The target was a colicin D C-terminal domain-containing protein from unclassified Microcoleaceae, possibly a single domain of it. Its site combined a helical surface with a neighbouring loop, and the binder was a nanobody. All structures and effects described here came from computation, not from experiment.

Target sequence: MNFRKKSTPKKSKIIKSGKKCITKSGKKSRKHIKQSIKKRIYFQNKQLQEKFKHASDFGIQESWSLQNLTKFQIAIENHLQSSTTKVRRGTFRRMPVVHYFDPQTALNVFSDDKGYFISGWKLKENQLKAIIDTGNIGGG

Starting nanobody: QVQLVESGGGLVQAGGSLRLSCAASGFTIKDSIAAWYRQAPGKEREWVAAITDDGSDTKYADSVKGRFTISRDNAKNTVYLQMNSLKPEDTAVYYCYVIGGRGYWGQGTQVTVSA

In silico complex, binder last:
């Protein structure tokens, strides 16, 4: 199943026909039709290692090690596969991102617009509301 | 198509050795950390060993330290697990897992160690 890039989904189609999330970009924003759809993000070793500081939010209480880094990525992938995880385009510190967030656990993982993992952690209540309301966190 | 294929499993008597291979296709593993996991019937999949992308560091589960060695050959796009001094409790399906890319699982290779 490819790597590269950017593929076609099923449910995503529905998103297309609809509106969208709240995109207030004054100008029409180009909708990314994909599945962008959750469940598909790519990891880079160095980024995953740097973000291991958030691993306890994903249930990995042990200190950094190669074993625990694999647990961290697997836990992120389990979050992405969860049926309660939602997808919302938005920003992090004004950078465009795609949030994969679960209102039940408050976990969020986000990627850049090409699908590469950036970071994730357990959201505070105001951050979760911000993602739901606007998709934008860390604005400033 | 991205794929990981494990091989090298089989039936062996306790005290014997096997060498497992995990060949990747559709992407290059040289920038990925790789790991081996195993799953015995009715149990959860458990971590066995991991190796960094350049091979400079390796780690092992306590149950296999001193008996198993993980290695890799990036030119062949392959990760290995040398298993020595095998015990019946090593009986499981062994899976290769690659991190730092898109976390892929292979279909596994069966190892059965008879007493």

Numbering is sequential along each chain rather than by an antibody scheme, and every mutation is in the binder. In the starting model, binder I33, W47, A50, T52 and K59 gathered around target L66 and Q67. Binder Y37, Y97, I99 and W105 covered the helical stretch from target L69 to E77. CDR3 backbone groups hydrogen-bonded to target F43, Q73 and E77, and the backbone of binder D31 to target N45. Each mutant was built on, and compared with, the best design so far, termed the incumbent.

## Mutant 1: R102L

The predicted grip of the R102L mutant on the target neither tightened nor loosened appreciably. This CDR3 arginine had packed against target R40 and Y42, placing like charges close together. Leucine kept the packing without the charge, but relieving that repulsion was apparently not enough. The starting design remained the incumbent.

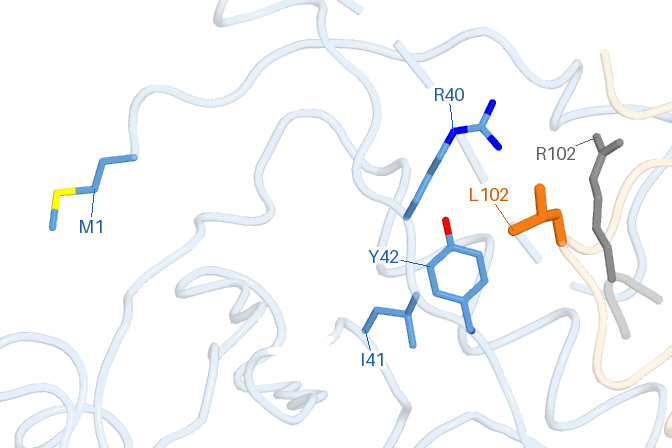
R102L near target M1, R40, I41 and Y42, with the old side chain gray, the new one orange and target residues blue. Here and below, any dashes link polar atoms that lie close in one sampled model; the discussion ignores those that don't recur across predictions.

## Mutant 2: I33Q, G100L, R102K

With I33Q, G100L and R102K in place, the binder was predicted to bind far worse, and it could not be placed reliably. CDR1 residue I33 had rested on target N45 and L66, and the G100 backbone had bonded to target Q73. Glutamine may have weakened a greasy contact, or leucine crowded CDR3, while lysine retained the positive charge at 102. The set was discarded.

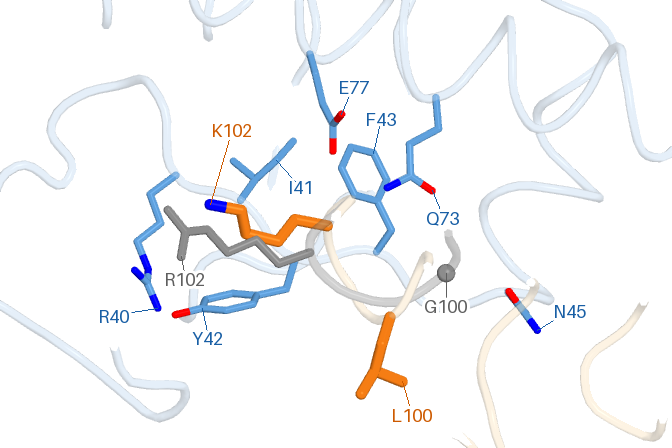
R102K and G100L with target R40, I41, Y42, F43, N45, Q73 and E77, the mutant laid onto the earlier pose.

## Mutant 3: Y97N

Y97N, at the base of CDR3, strongly disfavored binding in the prediction and left no dependable pose. Tyrosine had packed on target I74 and hydrogen-bonded to E77. The short, polar asparagine probably could neither cover the isoleucine nor reach as far. Y97 was retained.

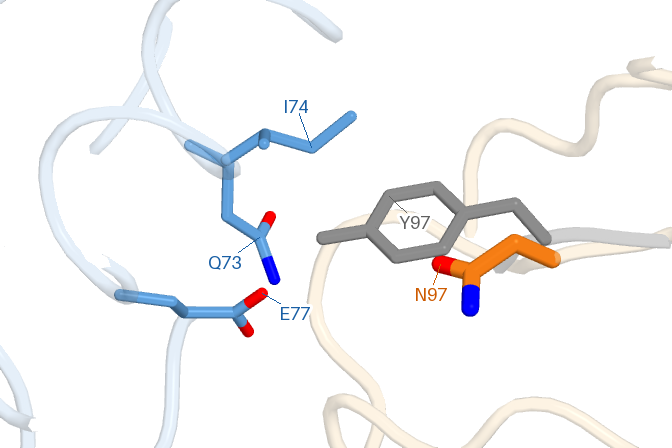
Y97N with target Q73, I74 and E77, the mutant laid onto the earlier pose.

## Mutant 4: A35Y, G100M

Following A35Y and G100M, the complex showed impaired predicted binding and an uncertain pose. CDR1 residue A35 had only grazed target T70, and G100 had offered its backbone to Q73. Either large side chain may have lacked room, and neither was kept.

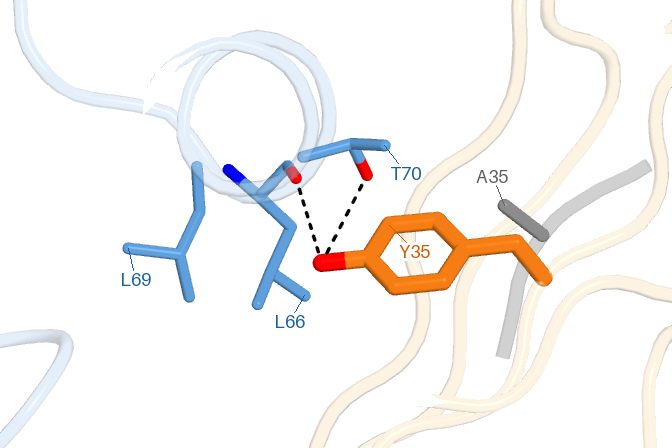
A35Y with target L66, L69 and T70.

## Mutant 5: I51L, G103D

With I51L and G103D, the predicted binding ranked far below the incumbent's, with no reliable pose. I51 in CDR2 had scarcely met target L66, whereas the G103 backbone had bonded to E77. An aspartate beside that glutamate was the likelier culprit, although it was not tested alone. Both were dropped.

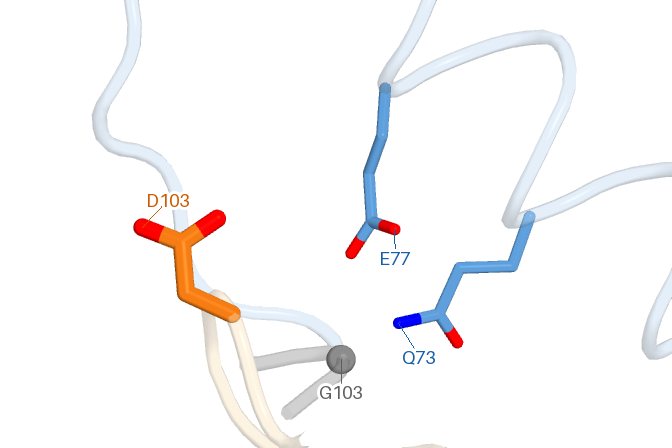
G103D with target Q73 and E77, the mutant laid onto the earlier pose.

## Mutant 6: A50V, R102Y

The modelled grip of the A50V/R102Y mutant tightened. Valine kept the CDR2 contact with target L66 while offering more nonpolar surface. Tyrosine removed the like-charge pairing and packed on target I41 as well as R40 and Y42, as a broad ring is suited to do. The G103 backbone gained a bond to target R40, although I33 lost its packing on L66 and Y97 its bond to E77. Credit could not be divided between the mutations, and the pair became the incumbent.

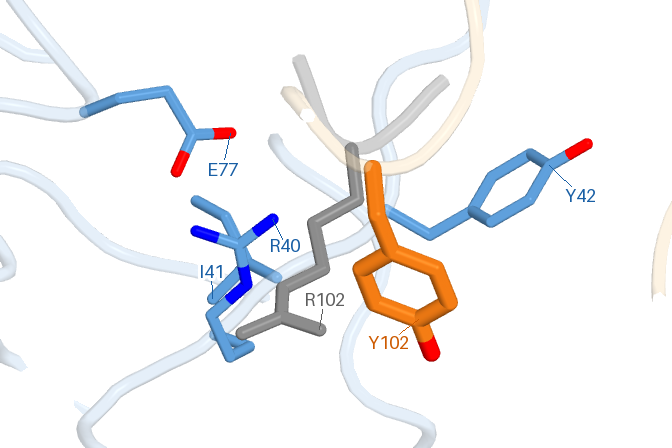
R102Y with target R40, I41, Y42 and E77, the old binder laid onto the new pose.

## Mutant 7: D31G, Y97D, G101W

With D31G, Y97D and G101W in place, the binder was expected to bind far worse and had no trustworthy pose. D31 and G101 had made backbone bonds to target N45 and F43, and Y97 had covered I74. Aspartate at 97 replaced a ring with a negative charge near target E77, and tryptophan may have obstructed the close backbone pairing. None was carried forward.

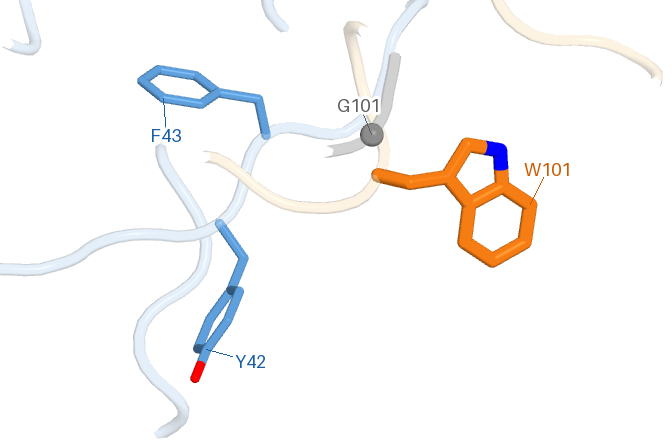
G101W with target Y42 and F43.

## Mutant 8: T52P, Y102F

T52P and Y102F together disfavored predicted binding. Proline still met target L66, and phenylalanine still covered R40, I41 and Y42. Binder D57 lost contact with L66 while I33 regained it, so the contacts gave no clear explanation. Proline may have strained CDR2, or the tyrosine hydroxyl may have mattered. The incumbent stood.

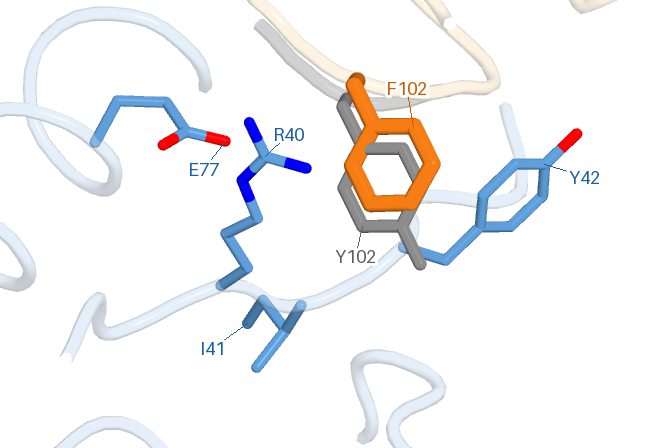
Y102F with target R40, I41, Y42 and E77.

## Mutant 9: V98E, Y104H

Following V98E and Y104H, the complex showed essentially unchanged predicted binding. Position 98, previously without a steady contact, bonded to target Q73 through its backbone, and Y97 also bonded to Q73. However, histidine only brushed target R40, where tyrosine had packed, G103 lost its bond to R40, and I99 its packing on Q73. These CDR3 gains and losses may have cancelled, and the pair was not adopted.

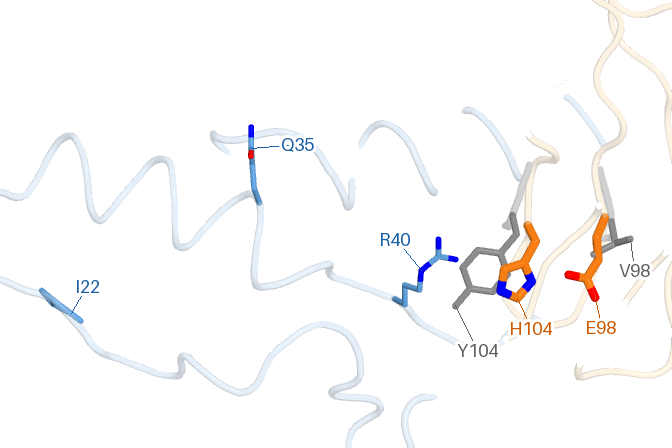
Y104H and V98E with target I22, Q35 and R40.

## Mutant 10: T52S

With T52S, the binder ranked far above the incumbent in predicted binding. Serine, one methyl group smaller, still touched target L66. Binder I33 regained L66, V50 reached Q67 and Y97 packed on T70, although G103 lost its bond to R40. Removing threonine's branch may have let neighbouring residues settle against the helix, but the contacts only partly explained so large an effect. This mutant became the incumbent.

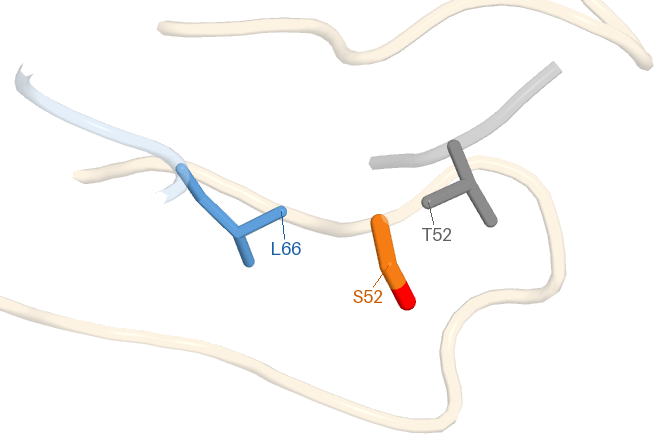
T52S with target L66.

## Mutant 11: S32R, G103A, Y104Q

The computed grip of the S32R/G103A/Y104Q mutant tightened. In CDR1, arginine gave up serine's hydrogen bond to target N45 and only skimmed Y42 and N45. Alanine packed on target E77 in place of glycine's backbone bond, and Q104 made no lasting contact where tyrosine had grazed Y42. Binder Y97 turned from T70 and E77 to pack on and bond with Q73, which the V98 backbone also engaged. That closer hold on Q73 may have explained the gain, and all three mutations entered the incumbent.

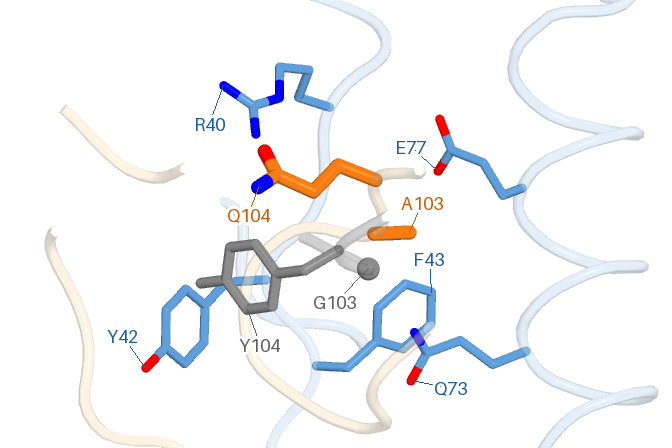
G103A and Y104Q with target R40, Y42, F43, Q73 and E77.

## Mutant 12: D31G, S52D, Y97W

With D31G, S52D and Y97W in place, the binder was predicted to bind far worse. Glycine preserved the backbone bond to target N45, but aspartate pressed a charge against L66, which serine by now barely met. Tryptophan spread over target Q73, I74 and E77 without tyrosine's bond to Q73. The pose shifted and V98 also lost its Q73 bond, suggesting a poorer fit. The set was rejected.

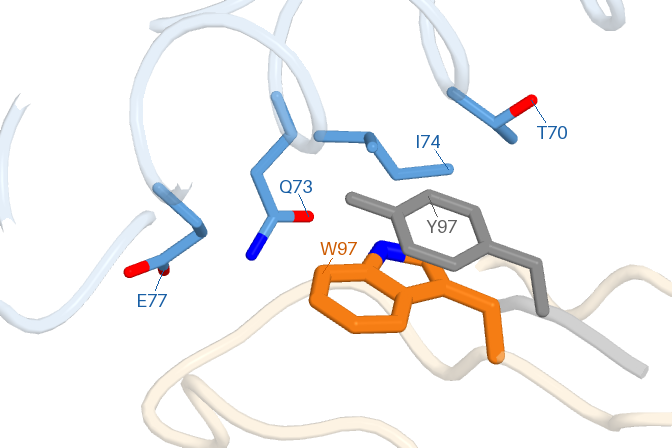
Y97W with target T70, Q73, I74 and E77.

## Mutant 13: S52R

S52R had a roughly neutral influence on predicted binding. Both residues made only glancing contact with target L66, and the flexible arginine could presumably point into solvent. Small size alone therefore did not explain serine's advantage over threonine. Serine was kept.

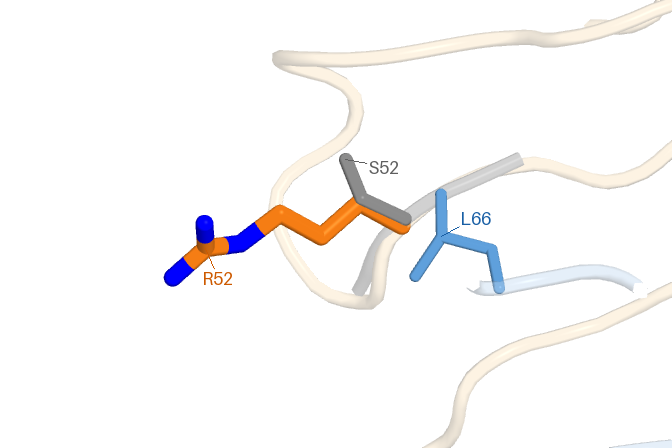
S52R with target L66.

## Mutant 14: I99Q

Following I99Q, the complex showed impaired modelled binding. This CDR3 isoleucine had packed against target L48, L69, T70 and Q73. Glutamine bonded to N45 and Q73 but left both leucines, the pose moved, and Y97 and V98 lost their bonds to Q73. New hydrogen bonds apparently did not repay the loss of hydrophobic packing, so I99 stayed.

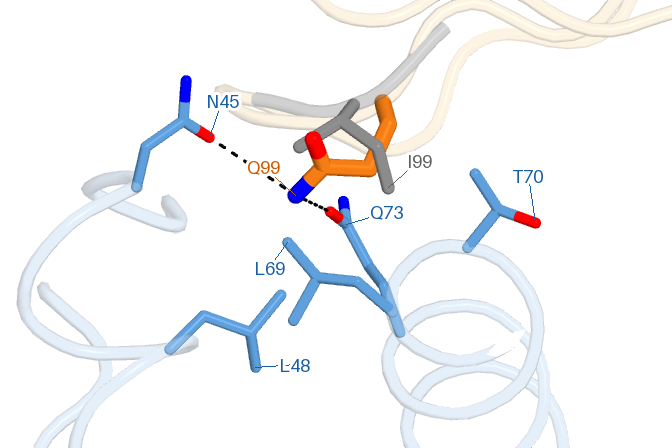
I99Q with target N45, L48, L69, T70 and Q73, the old binder laid onto the new pose.

## Mutant 15: A103I

With A103I, the binder ranked below the incumbent in predicted binding. Both residues packed on target E77, so the contacts did not explain the difference. A bulky, branched hydrophobe may have suited the neighbouring carboxylate or the CDR3 backbone poorly. Alanine was retained.

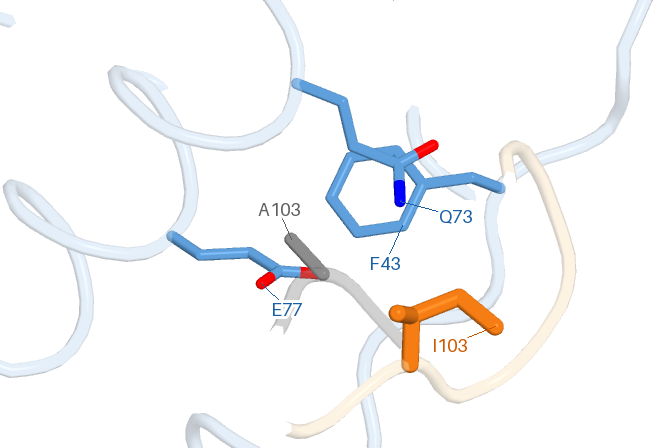
A103I with target F43, Q73 and E77.

## Mutant 16: D31L, G100S, G101M

The predicted grip of the D31L/G100S/G101M mutant loosened greatly. Leucine kept the backbone bond to target N45, but serine lost the one to Q73, and methionine exchanged the backbone pairing with F43 for packing on Y42. Binder V98 also let go of Q73, and Y102 of I41. The glycines probably allowed a close approach that side chains prevented. The incumbent was unchanged.

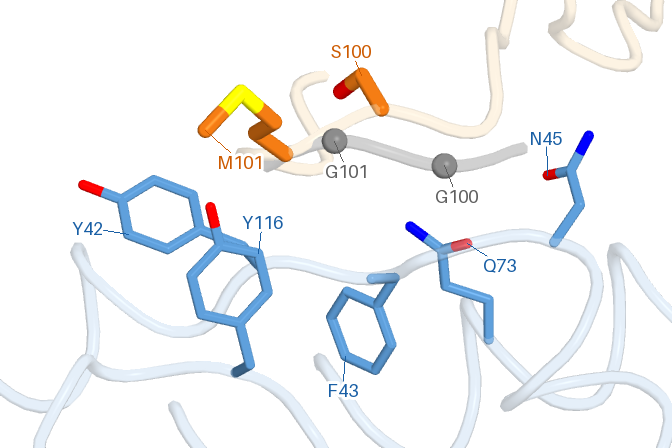
G101M and G100S with target Y42, F43, N45, Q73 and Y116.

## Mutant 17: D31N, D57N, Y97W

With D31N, D57N and Y97W in place, the binder was expected to bind worse. N31 kept the backbone bond to target N45, while N57 in CDR2 largely withdrew from L66. Tryptophan again reached E77 but made no bond to Q73, and V98 and I99 also lost their Q73 contacts. The larger ring may have disturbed that arrangement. None was adopted.

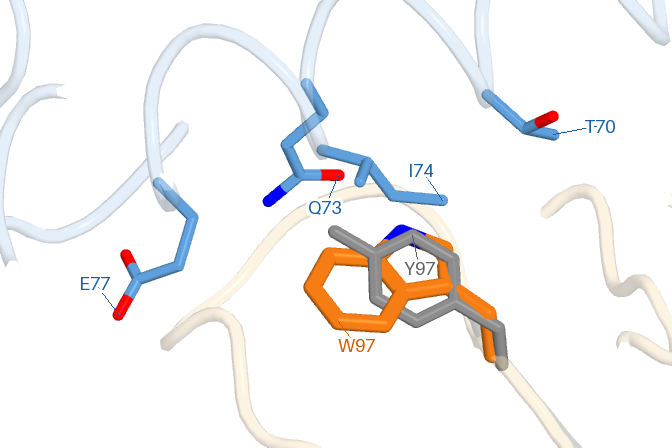
Y97W with target T70, Q73, I74 and E77.

## Mutant 18: V50H, Y97F

V50H and Y97F together strongly disfavored predicted binding. Histidine kept contact with target Q67 but left L66, as did D57. Phenylalanine packed on target T70, Q73 and I74 but had no hydroxyl to bond with Q73. Binder V98 lost its bond to Q73 and Y37 its bond to T70. Either mutation could have been responsible, and both were discarded.

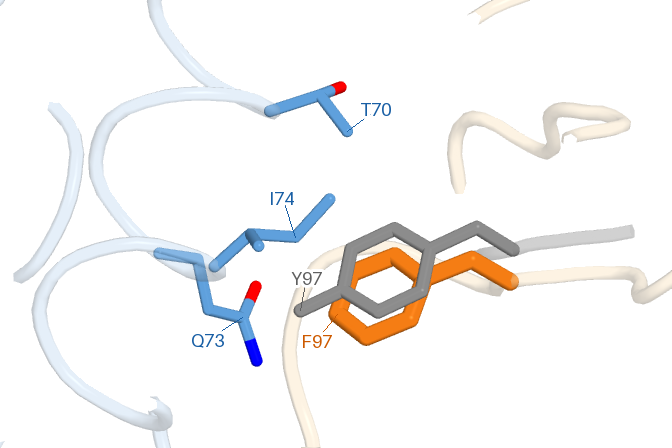
Y97F with target T70, Q73 and I74.

## Final design and target preferences

Mutant 11 was the best overall, carrying S32R, A50V, T52S, R102Y, G103A and Y104Q. It was predicted to bind far better than the starting design, with a confidently modelled interface.

Final nanobody: QVQLVESGGGLVQAGGSLRLSCAASGFTIKDRIAAWYRQAPGKEREWVAVISDDGSDTKYADSVKGRFTISRDNAKNTVYLQMNSLKPEDTAVYYCYVIGGYAQWGQGTQVTVSA

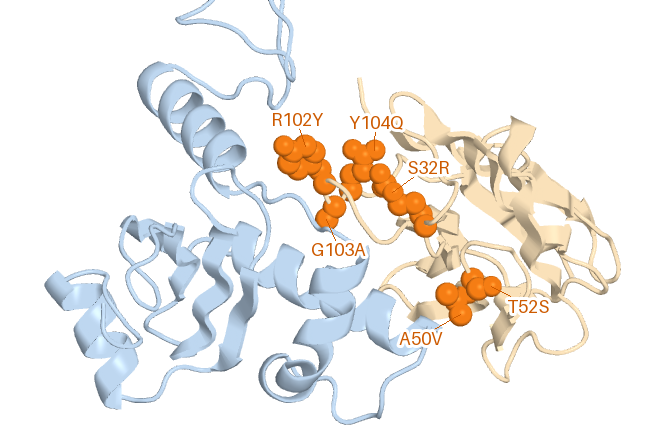
The final complex, with the target pale blue, the binder pale orange and side chains differing from the start as orange spheres.

The predictions favored an interface centred on CDR3. Tyrosine at binder 97 both covered target I74 and bonded to Q73, and hydrophobic I99 lay against target L48 and L69. Glycines at 100 and 101 supplied backbone bonds to target Q73 and F43; every mutant replacing either fared worse, though always alongside other mutations. Tyrosine at 102 covered the target's R40–Y42 loop, and a small, uncharged residue at 103 suited E77.

Around target L66 and Q67, the predictions favored nonpolar I33 and V50, supported by W47 and D57, with serine rather than threonine at 52. Framework Y37 and W105, never varied, held target I74, and Y37 bonded to T70. Position 31 reached target N45 through its backbone, which several side chains preserved.

The predictions argued against replacing Y97, making 99 polar or enlarging 103. Less directly, they disfavored side chains at 100 and 101, bulk at 35 and negative charge near target E77.